# Fitting a nanobody to a Herbaspirillum carrier domain

The target is a carrier domain-containing protein from an unclassified Herbaspirillum, and the sequence here may be just one domain of it.

Target: MAAAQSEIAQLILDSLREFFDEKKLPVPATLGLDSTFLQGDLPMDSLDLAVFLLILEEKTGRDPFRDGFRSFNTVADLVAIYAEQ

The binder is a nanobody (VHH), numbered sequentially along its chain rather than by an antibody scheme.

Starting design: QVQLQESGGGLVQPGGSLRLSCAASGSIPKRKVTGWYRQTPGNQRELVATILSHGGIIYADSLKGRFTISRENAENTVYLQMNSLKPEDTAIYYCKYVSRAPGGGTDDYWGQGTQVTVSS

A model of the two together, with the target as the first chain:
Amino acid sequence: MAAAQSEIAQLILDSLREFFDEKKLPVPATLGLDSTFLQGDLPMDSLDLAVFLLILEEKTGRDPFRDGFRSFNTVADLVAIYAEQ
Amino acid sequence: QVQLQESGGGLVQPGGSLRLSCAASGSIPKRKVTGWYRQTPGNQRELVATILSHGGIIYADSLKGRFTISRENAENTVYLQMNSLKPEDTAIYYCKYVSRAPGGGTDDYWGQGTQVTVSS
């Protein structure tokens, strides 16, 4: 279905909830597509984000950064990157 | 199973430069991420820079343009080049190495730290 972007969004959001739970950090009540990874919306630093990307690669079997890193700011941005696959 | 050794710290005057090294040894997984942190007395460790498994780089906002992280591809060594050093950069610098553990979770390793002192 052309709902692949919606499925990817749900996967990334659920994976973030799991990630925070594993680190014993609170899941922000405002977590959503407009959440920024590194501008104060989420309790993570850039190393946490790097680990999260490894987790997504394991879960999806996809590596959208194999040809080089592309920066992103929000959850929606990352969803769009994964949807291109 | 991973041992991290930082080196390259020392005393330097304001405006000077230092290059820190983080050498990893032991049973080193292929897929890993590395970051540099720094810490002043009485404060929490502050992230400086991250290098991803594929070589992508993310810097802390506060250090824009002055610090550069890099990796030697054939070696398990990550570097932090620090330029235009200021007294407020005085801290113990730690590398952190993270890989995915078998069966899920992460294996986190810290080096022992190397002191950087910027003083006139």

The target's site has a helical stretch with a hydrophobic face (L47, A50, V51, L54, I55) and an acidic end (E57, E58). Neighbouring loops supply D45, D63, F65 and F69.

All structures and outcomes here are computed predictions, not measurements. Each mutant is built on the running best and compared with it.

## The CDRs along the target helix

If the binder carried S53→R, would binding suffer?

Result: No, binding is predicted to improve. In CDR2, serine only grazes target L54. Arginine lies against that leucine and forms salt bridges with target E57 and D63, so its long stem and charged tip both appear useful. Binder I58 also trades target F69 for L38. This mutant becomes the running best.

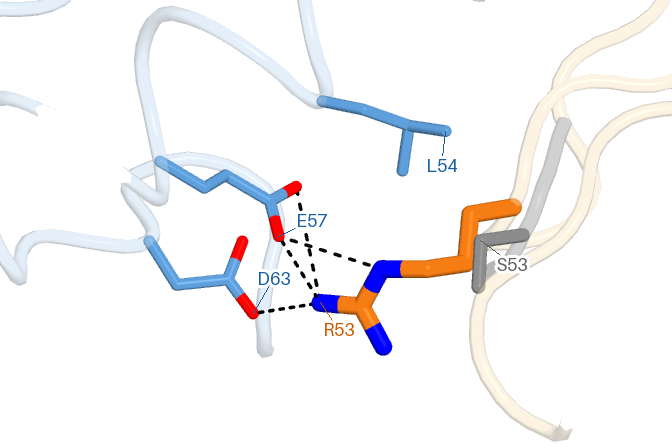
S53→R beside target L54, E57 and D63, with the old side chain in gray, the new one in orange and the target in blue. Each close-up shows one of several predicted models, with close polar atoms joined by dashes; a bond that most other predictions lack is treated as absent in the text.

If we introduce V33→I/V98→F, should we expect the binder to improve?

Result: No, expect a steep decline. Binder V33 in CDR1 touches target L47, A50 and L54, while V98 in CDR3 touches target L47 and V51. The mutant has no reliably predicted binding arrangement. Larger side chains may not fit against this face, though either mutation could be responsible.

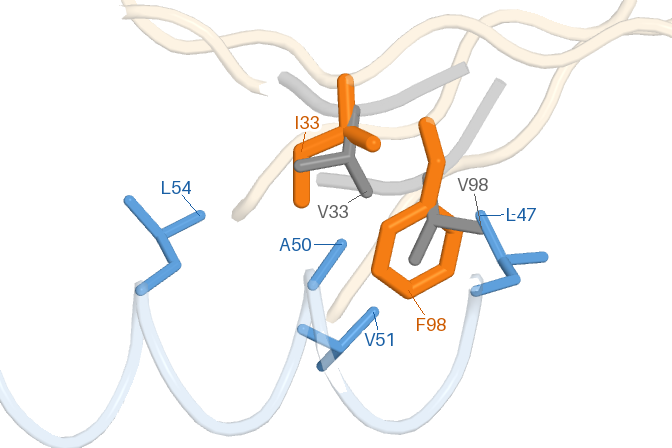
V33→I/V98→F with target L47, A50, V51 and L54.

Does L52→P help, hurt or make no difference?

Result: It hurts, by the prediction. This CDR2 leucine rests against target A50 and F69, whereas proline only brushes A50. Binder K96 also loses target L47, although V33 gains target V51 and H54 gains target R66. Proline probably covers too little of the hydrophobic patch and may strain the loop.

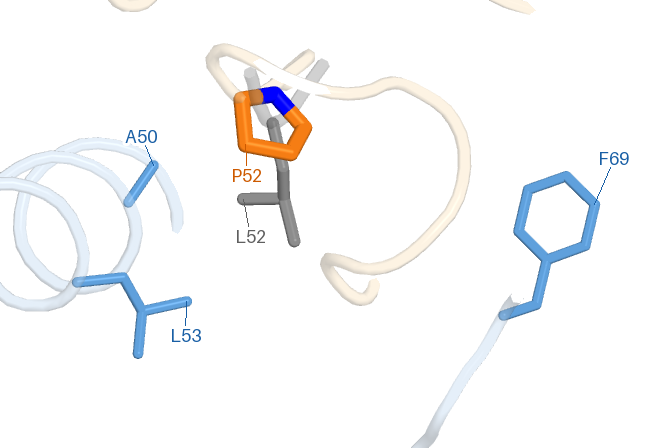
L52→P with target A50, L53 and F69.

Would binding suffer with I58→Y/R100→Y?

Result: Yes, predicted binding weakens. At binder position 58 in CDR2, tyrosine keeps target L38 and S46 and adds L49 and F69. At 100 in CDR3, it keeps target L54, I55 and E58, but the salt bridge to E58 becomes a hydrogen bond. Losing that charge pair may outweigh the extra packing, though neither mutation is tested alone.

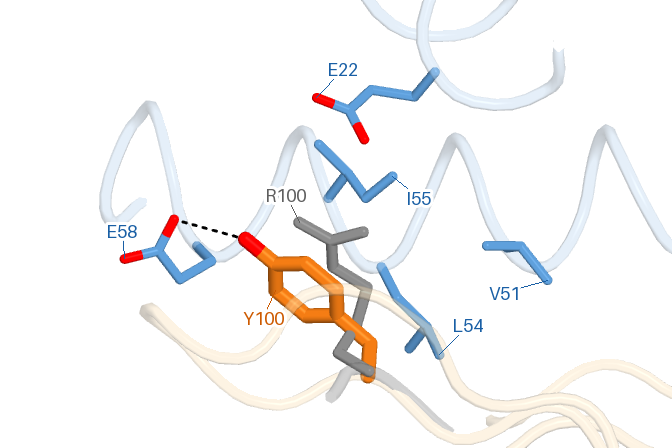
R100→Y with target V51, L54, I55 and E58.

## CDR2 and the target's loop

Should we expect H54→G to improve the binder?

Result: No, expect a decline. The CDR2 histidine hydrogen-bonds to target D63 and leans on F65. Glycine retains only glancing contact with target F65 and G68. The lost bond and packing are the likely cost, perhaps along with a floppier loop.

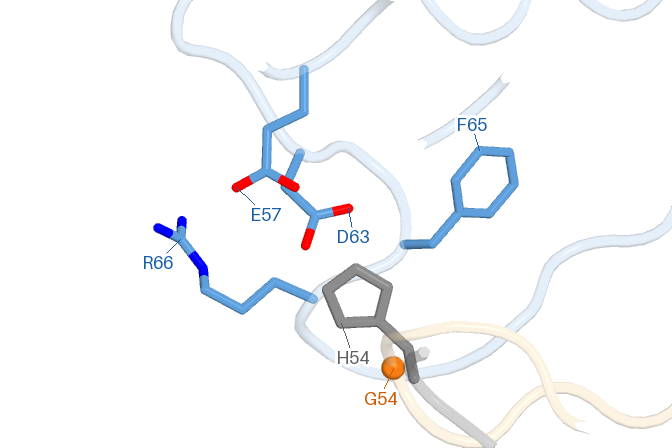
H54→G with target E57, D63, F65 and R66.

How does L52→F/G105→S rate: helpful, harmful or neutral?

Result: Helpful, according to the prediction. Phenylalanine keeps the leucine's contacts with target A50 and F69 and extends to L49 and L53. Binder position 105, in CDR3, has no lasting target contact as either glycine or serine. A better-filled hydrophobic patch is a plausible explanation, but the mutations are not separated. Both pass into the running best.

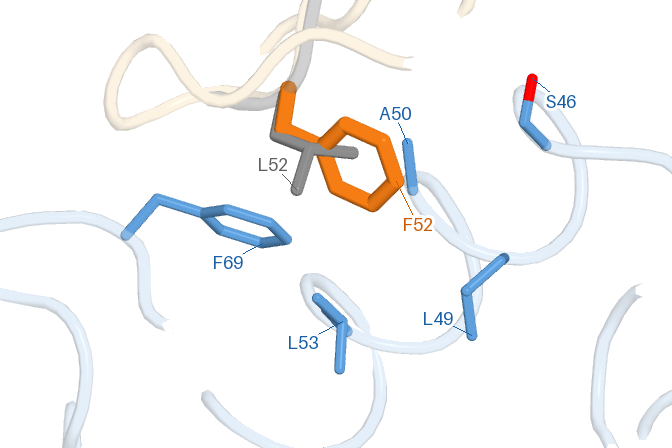
L52→F with target L49, A50, L53 and F69.

If we make R53→S/H54→G, does binding suffer?

Result: Yes, it is predicted to suffer. Serine still touches target L54 but gives up the salt bridges to E57 and D63. Glycine loses the histidine's hold on target D63 and F65. This agrees with the earlier single mutants, which favor arginine and histidine at these positions.

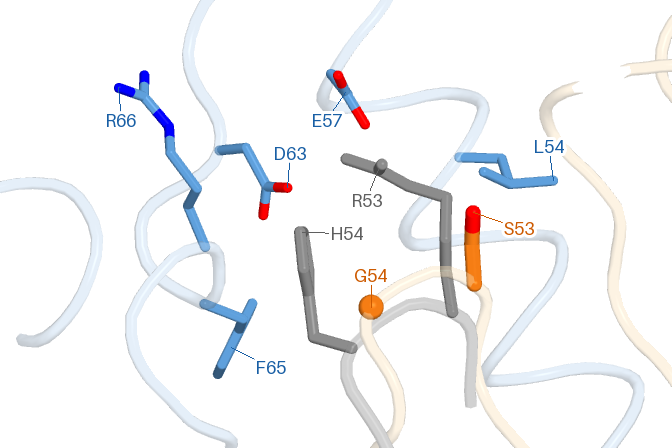
R53→S/H54→G with target L54, E57, D63 and F65.

## The acidic end of the helix

Should the binder improve with R53→S/R100→L?

Result: No, a decline is expected. Binder position 53 again loses its salt bridges. Leucine at 100 stays against target I55 and E58, but loses L54 and cannot pair with E58's charge. Binder I58 also slips off target L38. The acidic patch seems to want positive partners, although R53→S alone might explain the drop.

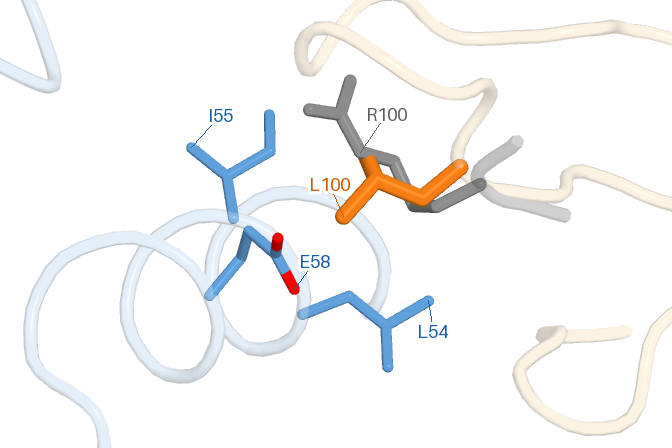
R100→L with target L54, I55 and E58.

Is R31→L/R100→Q a help, a harm or neither?

Result: A large predicted harm. In the running best, CDR1's R31 forms salt bridges with target E57 and E58 and hydrogen-bonds to the L54 backbone. Leucine makes no lasting contact there. Glutamine at 100 touches target L54 and bonds to its backbone, but loses I55 and E58. Together the mutations strip E58 of both its positive partners, which may explain the size of the fall.

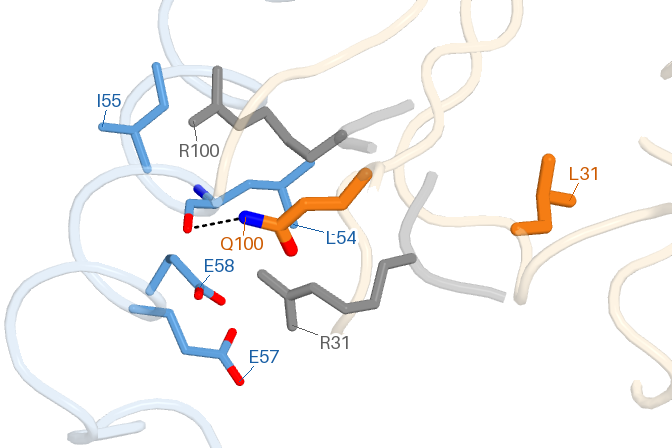
R31→L/R100→Q with target L54, I55, E57 and E58.

## The hydrophobic face and its borders

Would T50→R/G56→L weaken binding?

Result: Yes, predicted binding suffers badly. Binder T50 nestles against target S46 and L47, hydrogen-bonding to the serine and to the leucine's backbone. G56, also in CDR2, just skims target F69. The mutant cannot be placed on the target with confidence. Arginine may be too long for threonine's snug spot, or the loop may need its glycine.

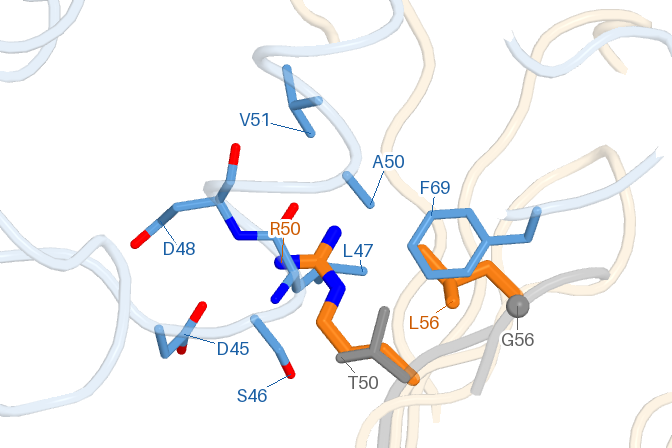
T50→R/G56→L laid onto the earlier design's pose, with target D45, S46, L47 and F69.

If we introduce K32→N, should we expect an improvement?

Result: No, expect no meaningful change. This CDR1 lysine has no persistent target contact, and asparagine only grazes target L54. Binder R31 adds some packing against target E57. Position 32 seems peripheral, and the running best keeps its lysine.

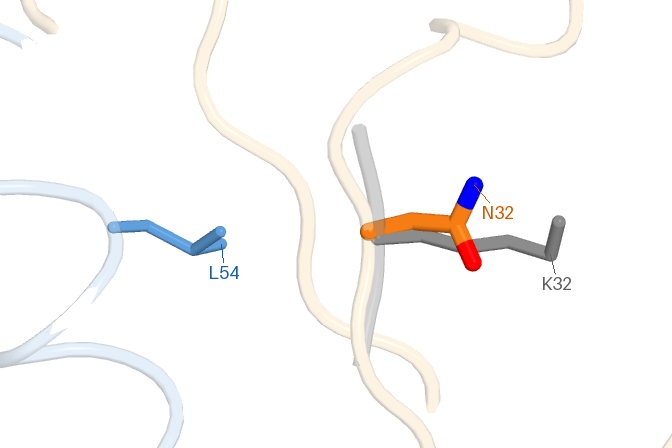
K32→N with target L54.

Does F52→V/V98→D help, hurt or leave things level?

Result: It hurts greatly in the prediction, and no dependable complex emerges. Valine is much smaller than the ring that spans target L49, A50, L53 and F69. Aspartate puts a negative charge where binder V98 meets target L47 and V51. Either an unfilled hollow or a buried charge could be to blame.

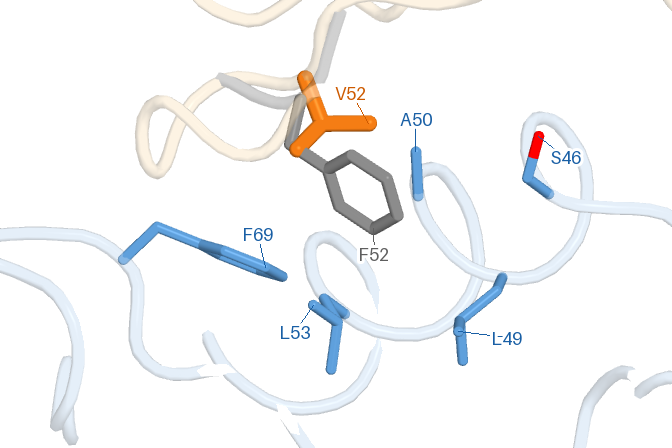
F52→V laid onto the earlier design's pose, with target L49, A50, L53 and F69.

Would binding suffer under F52→Y/H54→N?

Result: Yes, a large loss is predicted. Tyrosine keeps target A50 and L53 but leaves L49 and F69 for L54, F65 and D63, hydrogen-bonding to the last. Asparagine bonds to target D67 in place of the histidine's D63 and F65 contacts. Binder R53 ends up near the like-charged target R66, I58 loses target L38, and R31 gains packing with target L54. The hydroxyl may draw the ring out of its patch, but the two mutations cannot be disentangled.

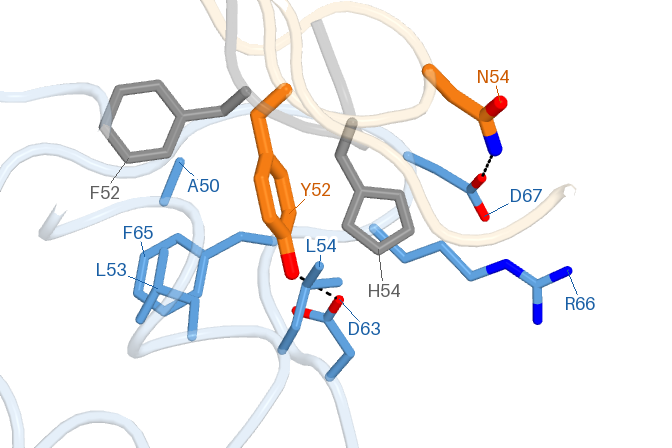
F52→Y/H54→N with target A50, L53, D63, F65 and D67.

## CDR3, CDR1 and their neighbours

Should we expect G104→I to make a better binder?

Result: No, expect it to be worse. This CDR3 glycine has no regular contact with the target, and isoleucine merely brushes target E58. The contacts do not explain the decline. Possibly the loop needs a shape that glycine adopts more easily.

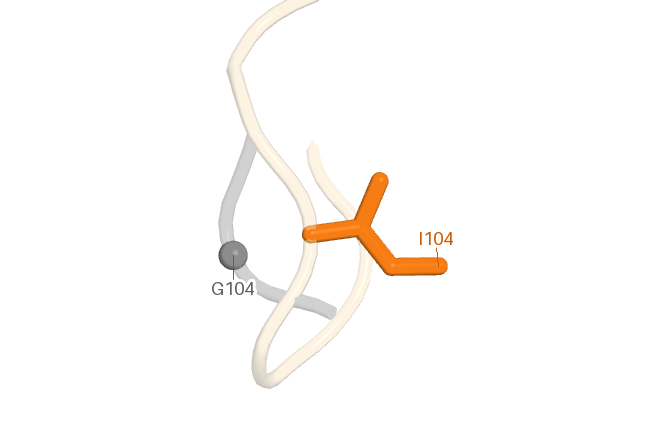
G104→I, with no target residue close enough to be drawn.

How does V33→N/H54→R rate: helpful, harmful or neutral?

Result: Harmful, as modelled. Asparagine keeps only target A50, losing the valine's contacts with L47 and L54. Arginine forms a salt bridge with target D63 and lies against F65 and R66. Binder T106 gains target V51, while T50 loses its bond to the target's L47 backbone. A polar group on the hydrophobic face may cost more than the salt bridge returns, but neither mutation is isolated.

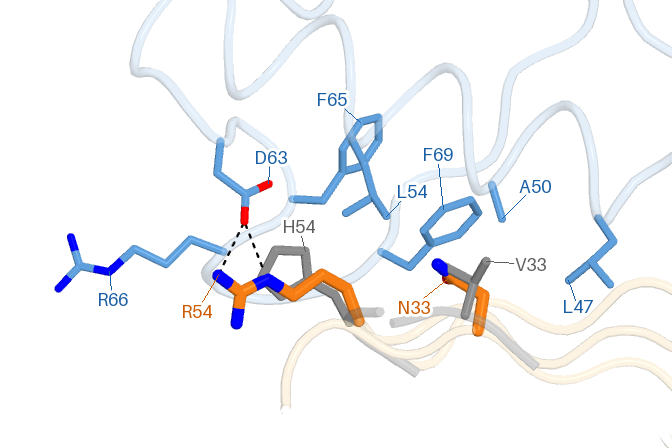
V33→N/H54→R with target L47, A50, L54, D63 and F65.

If G35→S is made, does binding suffer?

Result: Yes, predicted binding drops. At the end of CDR1, glycine barely reaches target L47, and serine presses against it. Two hydrogen bonds disappear: binder Y37 to target D45, and binder T50 to the target's L47 backbone. Even this small addition seems to nudge the partners out of alignment.

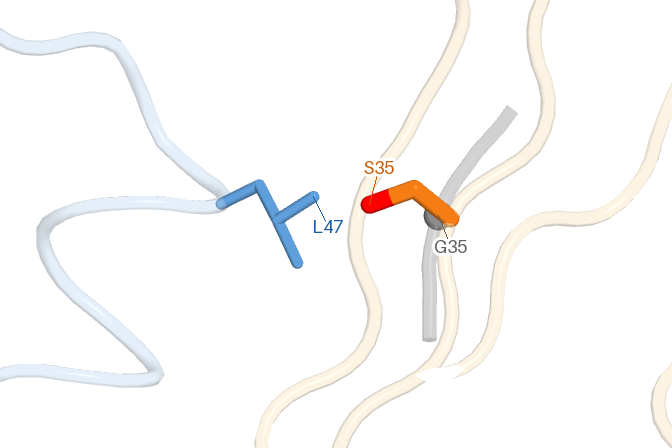
G35→S with target L47.

## What this target wants

The best design overall carries L52→F/S53→R/G105→S. It is predicted to bind far better than the start, with a confidently modelled interface.

Final design: QVQLQESGGGLVQPGGSLRLSCAASGSIPKRKVTGWYRQTPGNQRELVATIFRHGGIIYADSLKGRFTISRENAENTVYLQMNSLKPEDTAIYYCKYVSRAPGGSTDDYWGQGTQVTVSS

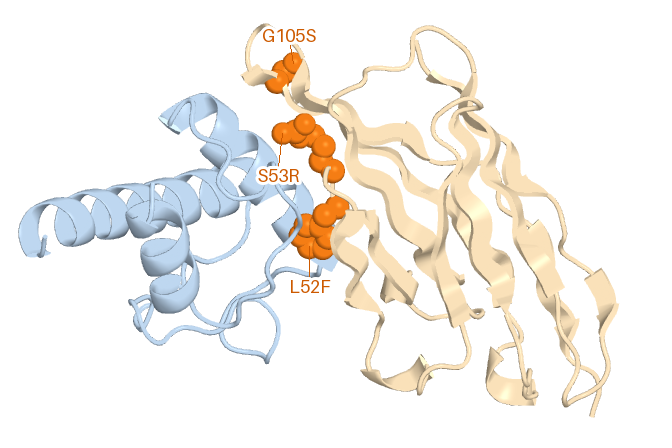
The final complex, with the target in pale blue, the binder in pale orange and the side chains that differ from the start as orange spheres.

The predictions favor a closely fitted hydrophobic centre. Binder V33 and V98 cover the face around target L47, and binder F52 spans target L49, A50, L53 and F69. Binder L47, I58 and K96 add packing nearby. At the acidic end, the predictions favor arginines at binder positions 31, 53 and 100, facing target E57, E58 and D63, with the most direct evidence for R53.

They also favor keeping the hydrogen bonds from binder Y37 to target D45, T50 to target S46 and the L47 backbone, and H54 to target D63.

Single mutants argue against proline at binder position 52, glycine at 54, serine at 35 and isoleucine at 104. Paired mutants suggest, less firmly, avoiding bulkier or polar residues at 33 and 98, a long side chain at 50, and valine or tyrosine at 52. An added contact is a poor guide if it displaces a salt bridge or hydrogen bond already in place.